Student: The target is an Enterobacteriaceae protein annotated as containing a putative tail fiber gp53-like C-terminal domain, and this sequence may be just one domain: MMPVSRYLCIFINVGFGERLLEADGYFELPGGLLLQWGHGSIHASSAIIQFKKSFNVTPFIVLPHKITTDGRYVTSSDYTLTSFSLYGWNGNGTVNNIDSYTYFALGM

The starting binder is a nanobody: QVQLQESGGGLVQPGGSLRLSCSASGSDIKYYVMGWYRQALGKQRELVANIFRRGNTNYIDSVKGRFTISRDNAKNMVYLQMNSLKPEDTAVYFCNAEYTDDSRPGTAEPYWGQGTQVTVSS

The two are predicted to dock like this:
């Protein structure tokens, strides 16, 4: 095994943590920040969506987005350490199914 | 400031039942998402169930149909009815309160009780 000193540089871990770089995943950033993302398809007008990794405090932000070509949208609420609530809407504000969505969340 | 105290843990045989109680003081639980977490020896603490301010509930798959979370806001109490207990349910169970303010997310640390031991063993 060749020693690291042969390469003239030493990689220094500057506080990055654990990561899961997949379609649903997360990345622990310096300073205790946690970035997460996910996707799904739900044939219902509301659902509780689980984070891939628990936050230590409720997240600062959860940004869901409906994957669509029409005027339908989604909203989020009730952030917990492990989940958020997701709701589906028509463009006129009446209830409709969530269907395809993505999200990302940032917290600690 | 919310202080949480669990009770109702103990030793029970497989297939038995226990009811855990969580008494809250210092604030009304009606403003919080209440929950139960558990931590088995050598494992990380995991969610068991939440109950939201509007009364809707969320359970992990391994306890669905066996456990029921409930809240009594007037008494400032949260409960976990645990039926059909299995050895795998052995853990310290923690009551949890998470402040949810949709106008100011991400600013409050969760509150935890000290825990109550549940042991399922023959």
């Amino acid at each position: 095994m060749m020693p690291v000193s042969r390469y003239l540089c030493i990689f220094i871990n500057v506080g990055f943590g654990e990561r899961l770089l997949e379609a649903d995943g997360y990345f622990e950033l310096p300073g205790g920040l946690l970035l997460q993302w996910g996707h799904g398809s739900i044939h219902a007008s509301s659902a509780i969506i689980q984070f891939k990794k628990s936050f230590n405090v409720t997240p600062f932000i959860v940004l869901p987005h409906k994957i669509t070509t029409d005027g339908r949208y989604v909203t989020s609420s009730d952030y917990t350490l492990t989940s958020f609530s997701l709701y589906g809407w028509n463009g006129n504000g009446t209830v409709n199914n969530i269907d395809s969505y993505t999200y990302f969340a940032l917290g600690m | 400031q919310v202080q949480l105290q669990e009770s109702g843990g103990g030793l029970v045989q497989p297939g038995g039942s226990l009811r855990l109680s969580c008494s809250a003081s210092g604030s009304d639980i009606k403003y919080y998402v209440m929950g139960w977490y558990r931590q088995a020896l050598g494992k990380q603490r995991e969610l068991v169930a939440n109950i939201f301010r509007r009364g809707n509930t969320n359970y992990i798959d391994s306890v669905k149909g066996r456990f029921t979370i409930s809240r009594d806001n007037a008494k400032n109490m949260v409960y976990l009815q645990m039926n059909s207990l299995k050895p795998e349910d052995t853990a310290v169970y923690f009551c949890n309160a998470e402040y949810t303010d949709d106008s100011r997310p991400g600013t409050a640390e969760p509150y935890w009780g000290q825990g109550t031991q549940v042991t399922v063993s023959s």

Numbering sequentially along each chain, with no antibody scheme, where is the site?

Tutor: It covers target Ser77 through Ser83, Asn56 through Thr58, and Phe60, a mix of strands and loops, plus strand residues Ile48 and Gln50. All structures and outcomes here are computed predictions, with nothing measured in a lab.

Student: The first round edits the binder with Phe52Thr in CDR2 and Glu109Tyr in CDR3. Phe52 rests against target Ile48, Asp78 and Thr80, and Glu109 against target Val57. Is this version a better binder?

Tutor: No, it is predicted to be far poorer, so the start remains the incumbent, our best so far. No reliable pose emerges. Threonine may be too small to replace the ring, though either edit could be responsible.

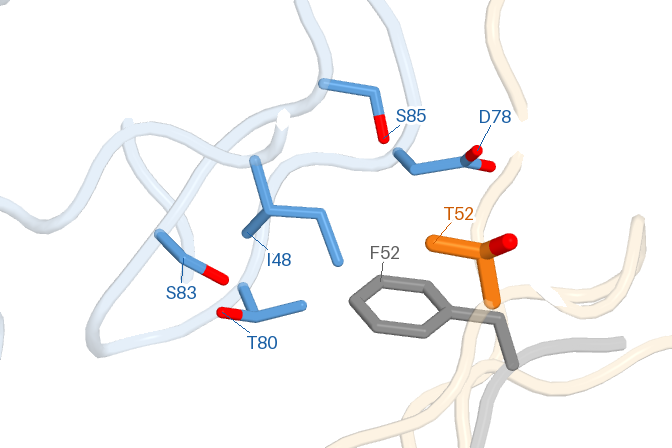
Phe52Thr near target Ile48, Asp78 and Thr80, with the old side chain gray, the new orange and target residues blue. Each close-up shows one of several predicted models, with close polar atoms joined by dashes; the description keeps to bonds found in a majority of the models.

Student: Binder Asn58 touches target Ile48 and hydrogen-bonds to target Gln50, while binder Asn96 has no steady contact. Could Asn58Asp with Asn96Leu cost some grip?

Tutor: No, the predicted grip tightens, and both edits carry forward. Asp58 keeps the same contacts, Leu96 and binder Tyr37 now meet target Leu81, and binder Glu98 gains a hydrogen bond to target Thr58. Enclosing that leucine plausibly helps, as may losing a repulsion between binder Asp102 and target Asp78, but neither edit is isolated.

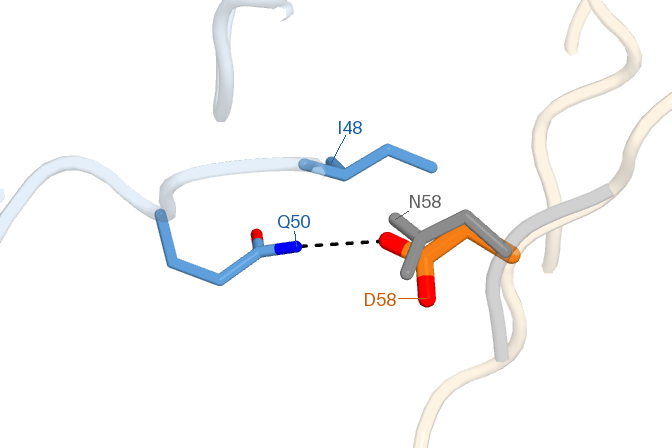
Asn58Asp beside target Ile48 and Gln50.

Student: In CDR2, Asn50 grazes target Thr80, Thr82 and Ser83, while Arg54 forms a salt bridge with target Asp78 and a hydrogen bond with target Tyr87. Does Asn50Arg with Arg54Val help or hurt?

Tutor: It hurts badly in the prediction, leaving no dependable pose. Valine cannot make a salt bridge, and arginine may crowd position 50.

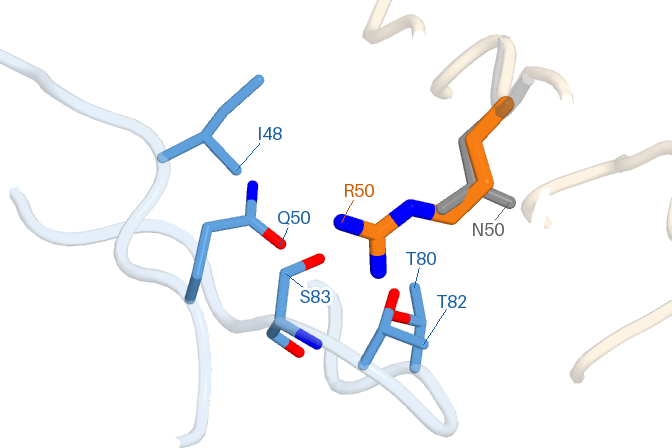
Asn50Arg overlaid on the earlier pose, near target Thr80, Thr82 and Ser83.

Student: Binder Ala108 lies against target Val57 and Phe60, and its backbone hydrogen-bonds to target Thr58. What is the net effect of Ala108Tyr plus Asp58Gly, at the contact with target Ile48 and Gln50?

Tutor: A large predicted loss in binding, with placement uncertain. Tyrosine may not fit where the backbones approach, and glycine removes a contacting side chain.

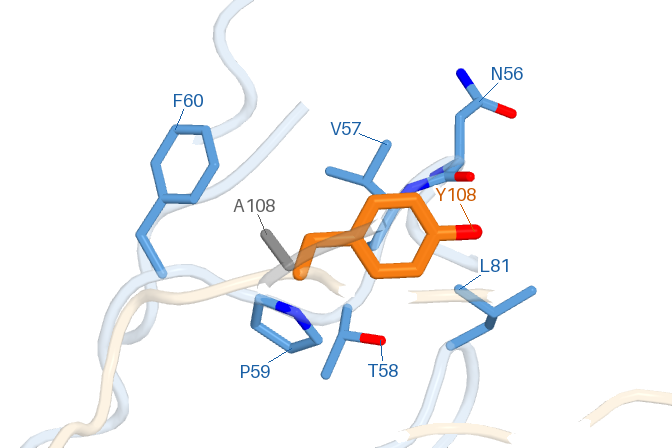
Ala108Tyr overlaid on the earlier pose, near target Val57, Thr58 and Phe60.

Student: Ala108Leu and Pro110Ser change two CDR3 residues touching target Val57. Does this version beat the incumbent?

Tutor: No, it is expected to bind far more poorly, and has no convincing pose. Leucine's bulk or the loss of proline's rigidity could disturb the backbone pairing.

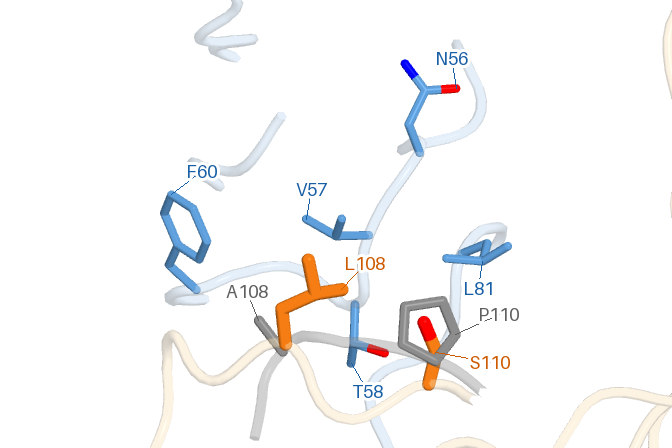
Ala108Leu and Pro110Ser overlaid on the earlier pose, near target Val57, Phe60 and Leu81.

Student: Binder Phe52 now contacts target Ile48 and Asp78, and binder Asn56 just brushes that isoleucine. Could Phe52Leu with Asn56His weaken the grip?

Tutor: Yes, the modelled grip loosens sharply. Without a trustworthy pose the cause is unclear, though leucine may cover this surface less well than a flat ring.

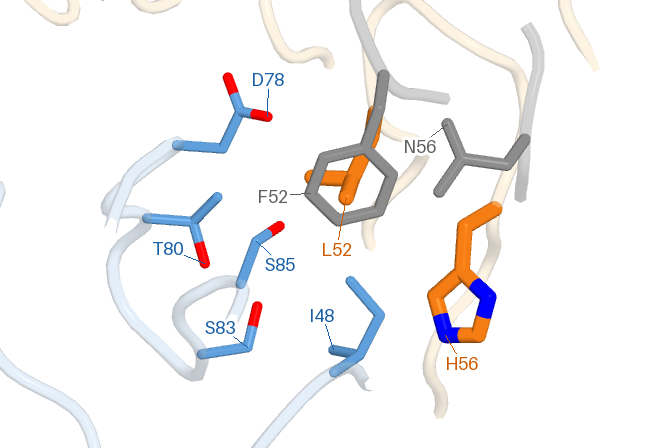
Phe52Leu and Asn56His near target Ile48, Asp78 and Thr80.

Student: Binder Glu98 touches target Thr80 and Leu81, hydrogen-bonding to that leucine's backbone and to target Thr58. Does Glu98Leu, again with Phe52Leu, help or hurt?

Tutor: It hurts predicted binding. Both leucines keep the packing, but Leu98 loses the hydrogen bonds, and binder Tyr37 and Leu96 leave target Leu81. New hydrogen bonds elsewhere apparently fail to compensate.

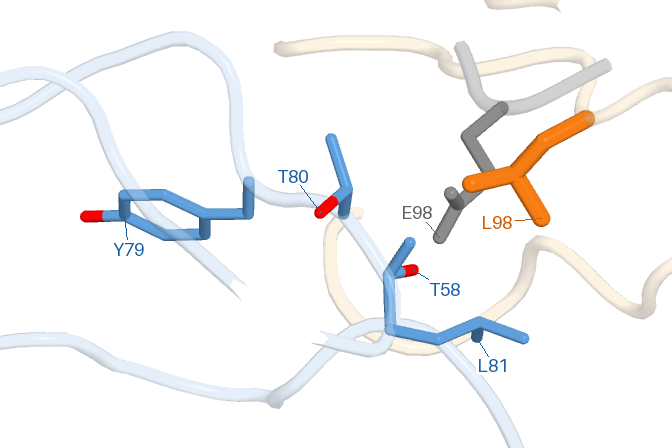
Glu98Leu among target Thr58, Thr80 and Leu81.

Student: Lys30 in CDR1 has no steady partner, and binder Pro110 leans on target Val57. What is the net effect of Lys30Arg with Pro110Ala?

Tutor: Essentially none is predicted, so the incumbent stays. Arg30 finds no partner and Ala110 skims target Thr58. Binder Thr100 and Ala108 each lose a hydrogen bond, so the contacts don't explain the tie.

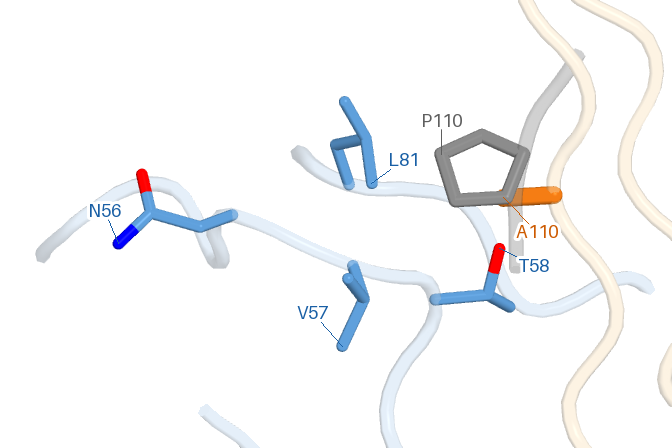
Pro110Ala near target Val57, Thr58 and Leu81.

Student: Glu98Asn and Ala108Glu alter two residues that hydrogen-bond to target Thr58. Is that a better binder?

Tutor: No, a far poorer one by prediction, with no settled pose. Asparagine may be too short to reach glutamate's partners, while Glu108 brings charge toward hydrophobic target Val57 and Phe60.

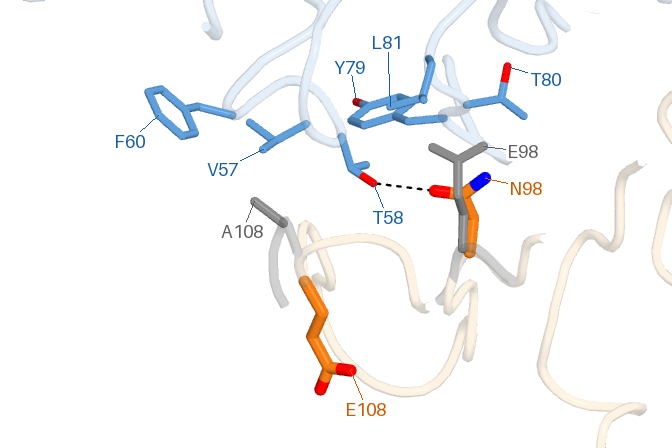
Glu98Asn and Ala108Glu near target Val57, Thr58, Phe60 and Leu81.

Student: Binder Thr100 hydrogen-bonds to the side chain and backbone of target Asp78, which binder Phe52 also touches. Could Phe52Leu with Thr100Pro cost some grip?

Tutor: Yes, the computed grip loosens greatly, and the pose becomes uncertain. Proline cannot donate hydrogen bonds and may bend CDR3, perhaps compounding the loss of the aromatic ring.

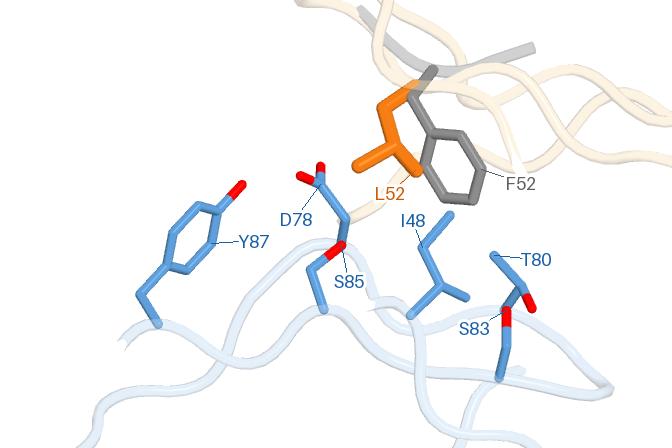
Phe52Leu near target Ile48, Asp78 and Thr80.

Student: Asp58Asn restores the original residue beside target Ile48 and Gln50, and Pro110Ala changes the contact with target Val57. Does the pair help or hurt?

Tutor: It hurts predicted binding severely, giving no reliable pose. Each residue is tolerated in an earlier design, so the combination may matter, but the contacts offer no explanation.

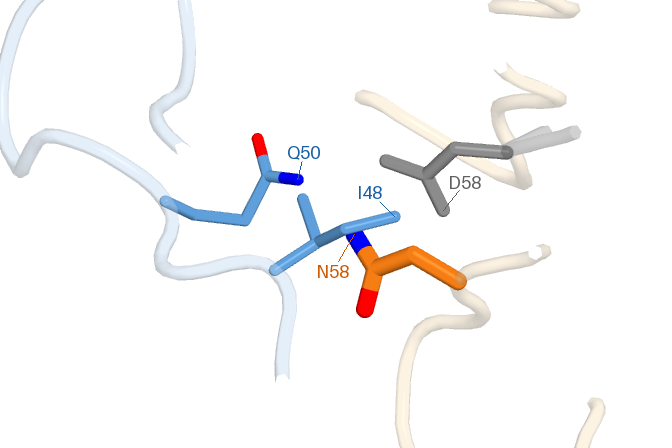
Asp58Asn beside target Ile48 and Gln50.

Student: Val33 in CDR1 touches target Asp78 and Thr80, and binder Thr100 hydrogen-bonds to that aspartate. What is the net effect of Val33Ile with Thr100Asn?

Tutor: A predicted gain in binding, and both edits join the incumbent. Ile33 keeps its partners, Asn100 rests on target Asp78 and hydrogen-bonds to the backbone of target Tyr79, and binder Phe52 regains target Thr80. Fuller packing, the new bond or both may contribute.

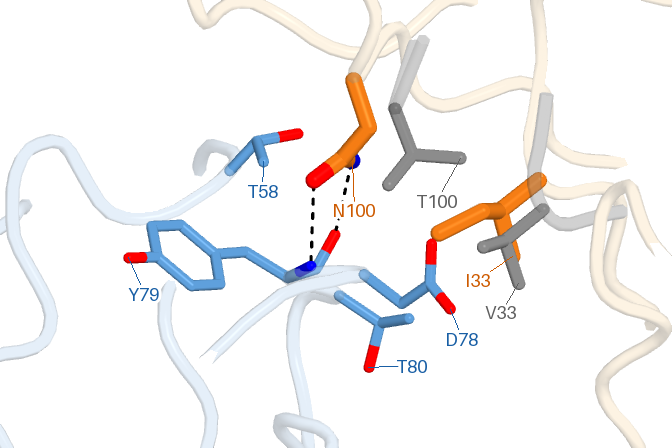
Thr100Asn and Val33Ile near target Asp78, Tyr79 and Thr80.

Student: Binder Thr57 hardly reaches target Ile48, while binder Glu98 links target Thr58 and Leu81. Is the version with Thr57Gly and Glu98Leu better?

Tutor: No, it is predicted to be poorer. Gly57 has no steady contact, Leu98 packs without hydrogen bonds, and binder Arg53 loses its salt bridge to target Asp78. A second setback with Leu98 suggests glutamate's bonds matter, though neither round isolates it.

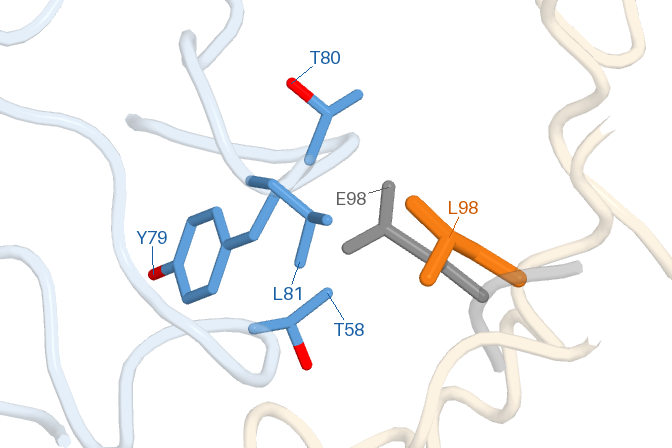
Glu98Leu beside target Thr58, Thr80 and Leu81.

Student: Binder Asn100 engages target Asp78 and Tyr79, and binder Pro110 still meets target Val57. Could Asn100Val with Pro110Gly loosen the grip?

Tutor: Yes, the predicted grip is far looser, with no clear pose. Valine's side chain cannot hydrogen-bond, and glycine may leave the loop too flexible.

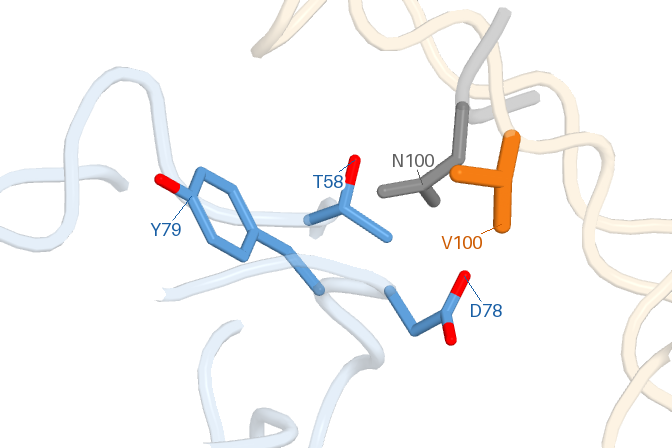
Asn100Val near target Thr58, Asp78 and Tyr79.

Student: Glu98Trp and Asn100Arg replace the residues bonded to the target backbone at Leu81 and Tyr79. Do they help or hurt?

Tutor: They hurt modelled binding greatly, and no credible pose remains. Such large side chains probably don't fit so near the target backbone.

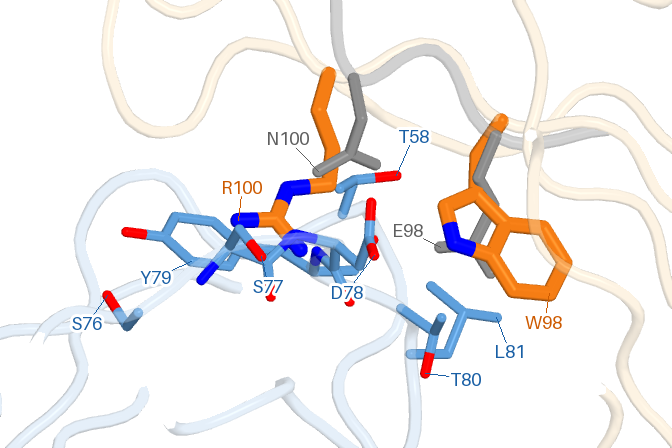
Glu98Trp and Asn100Arg overlaid on the earlier pose, near target Thr58, Asp78, Tyr79 and Leu81.

Student: Asp102 and Pro105 in CDR3 currently have no steady target contact. What is the net effect of Asp102Tyr with Pro105Phe?

Tutor: A gain in predicted binding, so both carry forward. Neither ring steadily touches the target, so contacts don't explain it. A change in loop shape, or less negative charge near target Asp78, is only a guess.

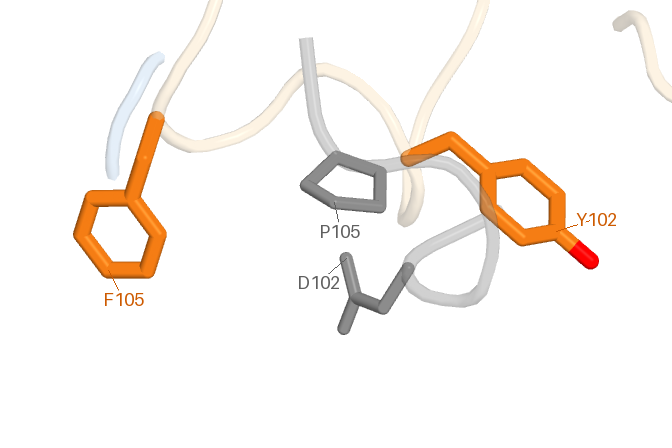
Asp102Tyr and Pro105Phe, with no target residue close enough to draw.

Student: Binder Asn50 lightly touches target Thr80, Thr82 and Ser83, and binder Arg104 has no steady partner. Does Asn50Ala with Arg104Met make a better binder?

Tutor: No, the prediction is far poorer, without a dependable pose. Those sparse contacts don't account for it, although either residue might support the binding loops.

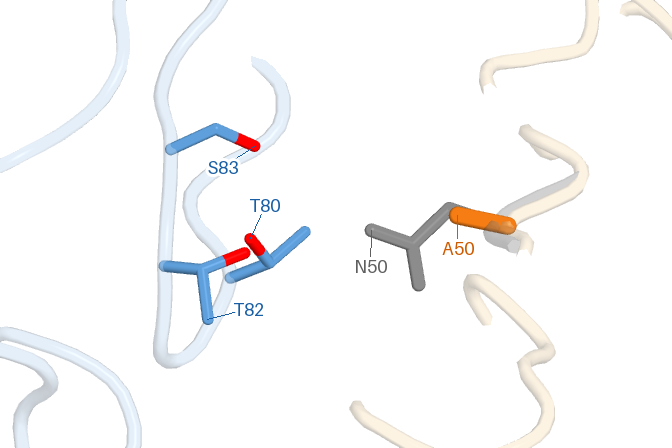
Asn50Ala overlaid on the earlier pose, near target Thr80, Thr82 and Ser83.

Student: Binder Glu98 bonds to target Thr58 and Leu81, and binder Ala108 nestles against target Val57, Thr58 and Phe60. Could Glu98His with Ala108Val cost some grip?

Tutor: Yes, the expected grip loosens. Both still hydrogen-bond to target Thr58, but His98 loses the backbone bond to target Leu81, which binder Leu96 also stops touching. Val108 packs only against target Phe60. Both replacements seem to fit less snugly.

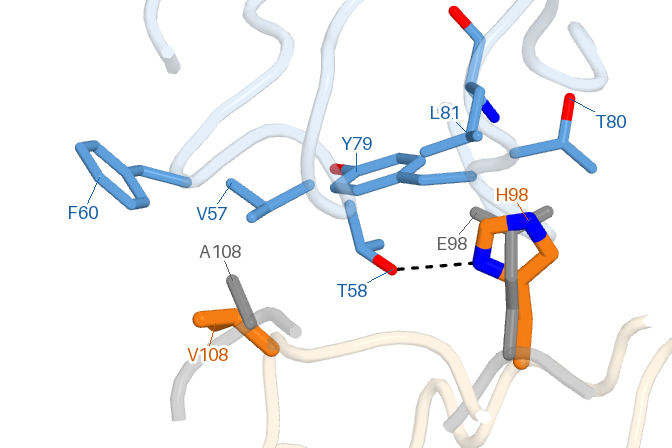
Glu98His and Ala108Val near target Thr58, Phe60 and Leu81.

Student: Which design is best overall?

Tutor: The one carrying Val33Ile, Asn58Asp, Asn96Leu, Thr100Asn, Asp102Tyr and Pro105Phe. It is predicted to bind far better than the start, with a confidently modelled interface: QVQLQESGGGLVQPGGSLRLSCSASGSDIKYYIMGWYRQALGKQRELVANIFRRGNTDYIDSVKGRFTISRDNAKNMVYLQMNSLKPEDTAVYFCLAEYNDYSRFGTAEPYWGQGTQVTVSS

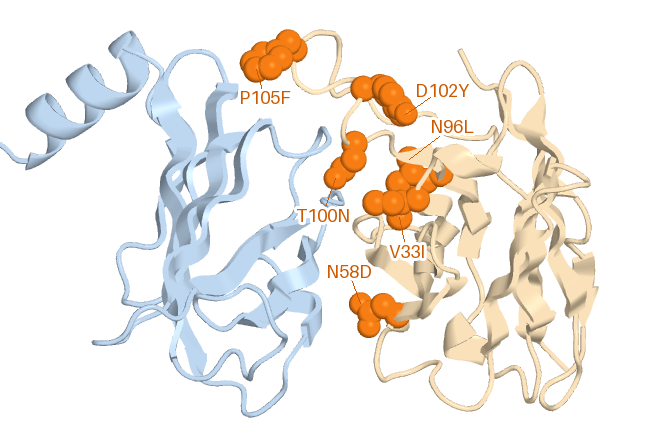
The final complex, with the target pale blue, the binder pale orange and side chains that differ from the start as orange spheres.

Student: What does this target want from a binder?

Tutor: The predictions favor hydrophobic cover for target Leu81, from binder Tyr37, Leu96, Pro110 and Trp112. Beside that, they favor polar side chains that reach the target backbone, namely binder Glu98 and Asn100, and a small Ala108 whose backbone pairs with target Thr58. Around target Asp78 they favor binder Ile33, aromatic Phe52 and positive Arg53, with binder Asp58 meeting target Ile48 and Gln50. Binder Tyr102 and Phe105 are favored together, for unclear reasons.

Because edits come in pairs, single-position lessons remain inferences. Still, the predictions argue against removing the binder's ring at 52, replacing Glu98, enlarging Ala108, putting nonpolar or bulky residues at 100, or assuming that a light contact like Asn50 is free to change.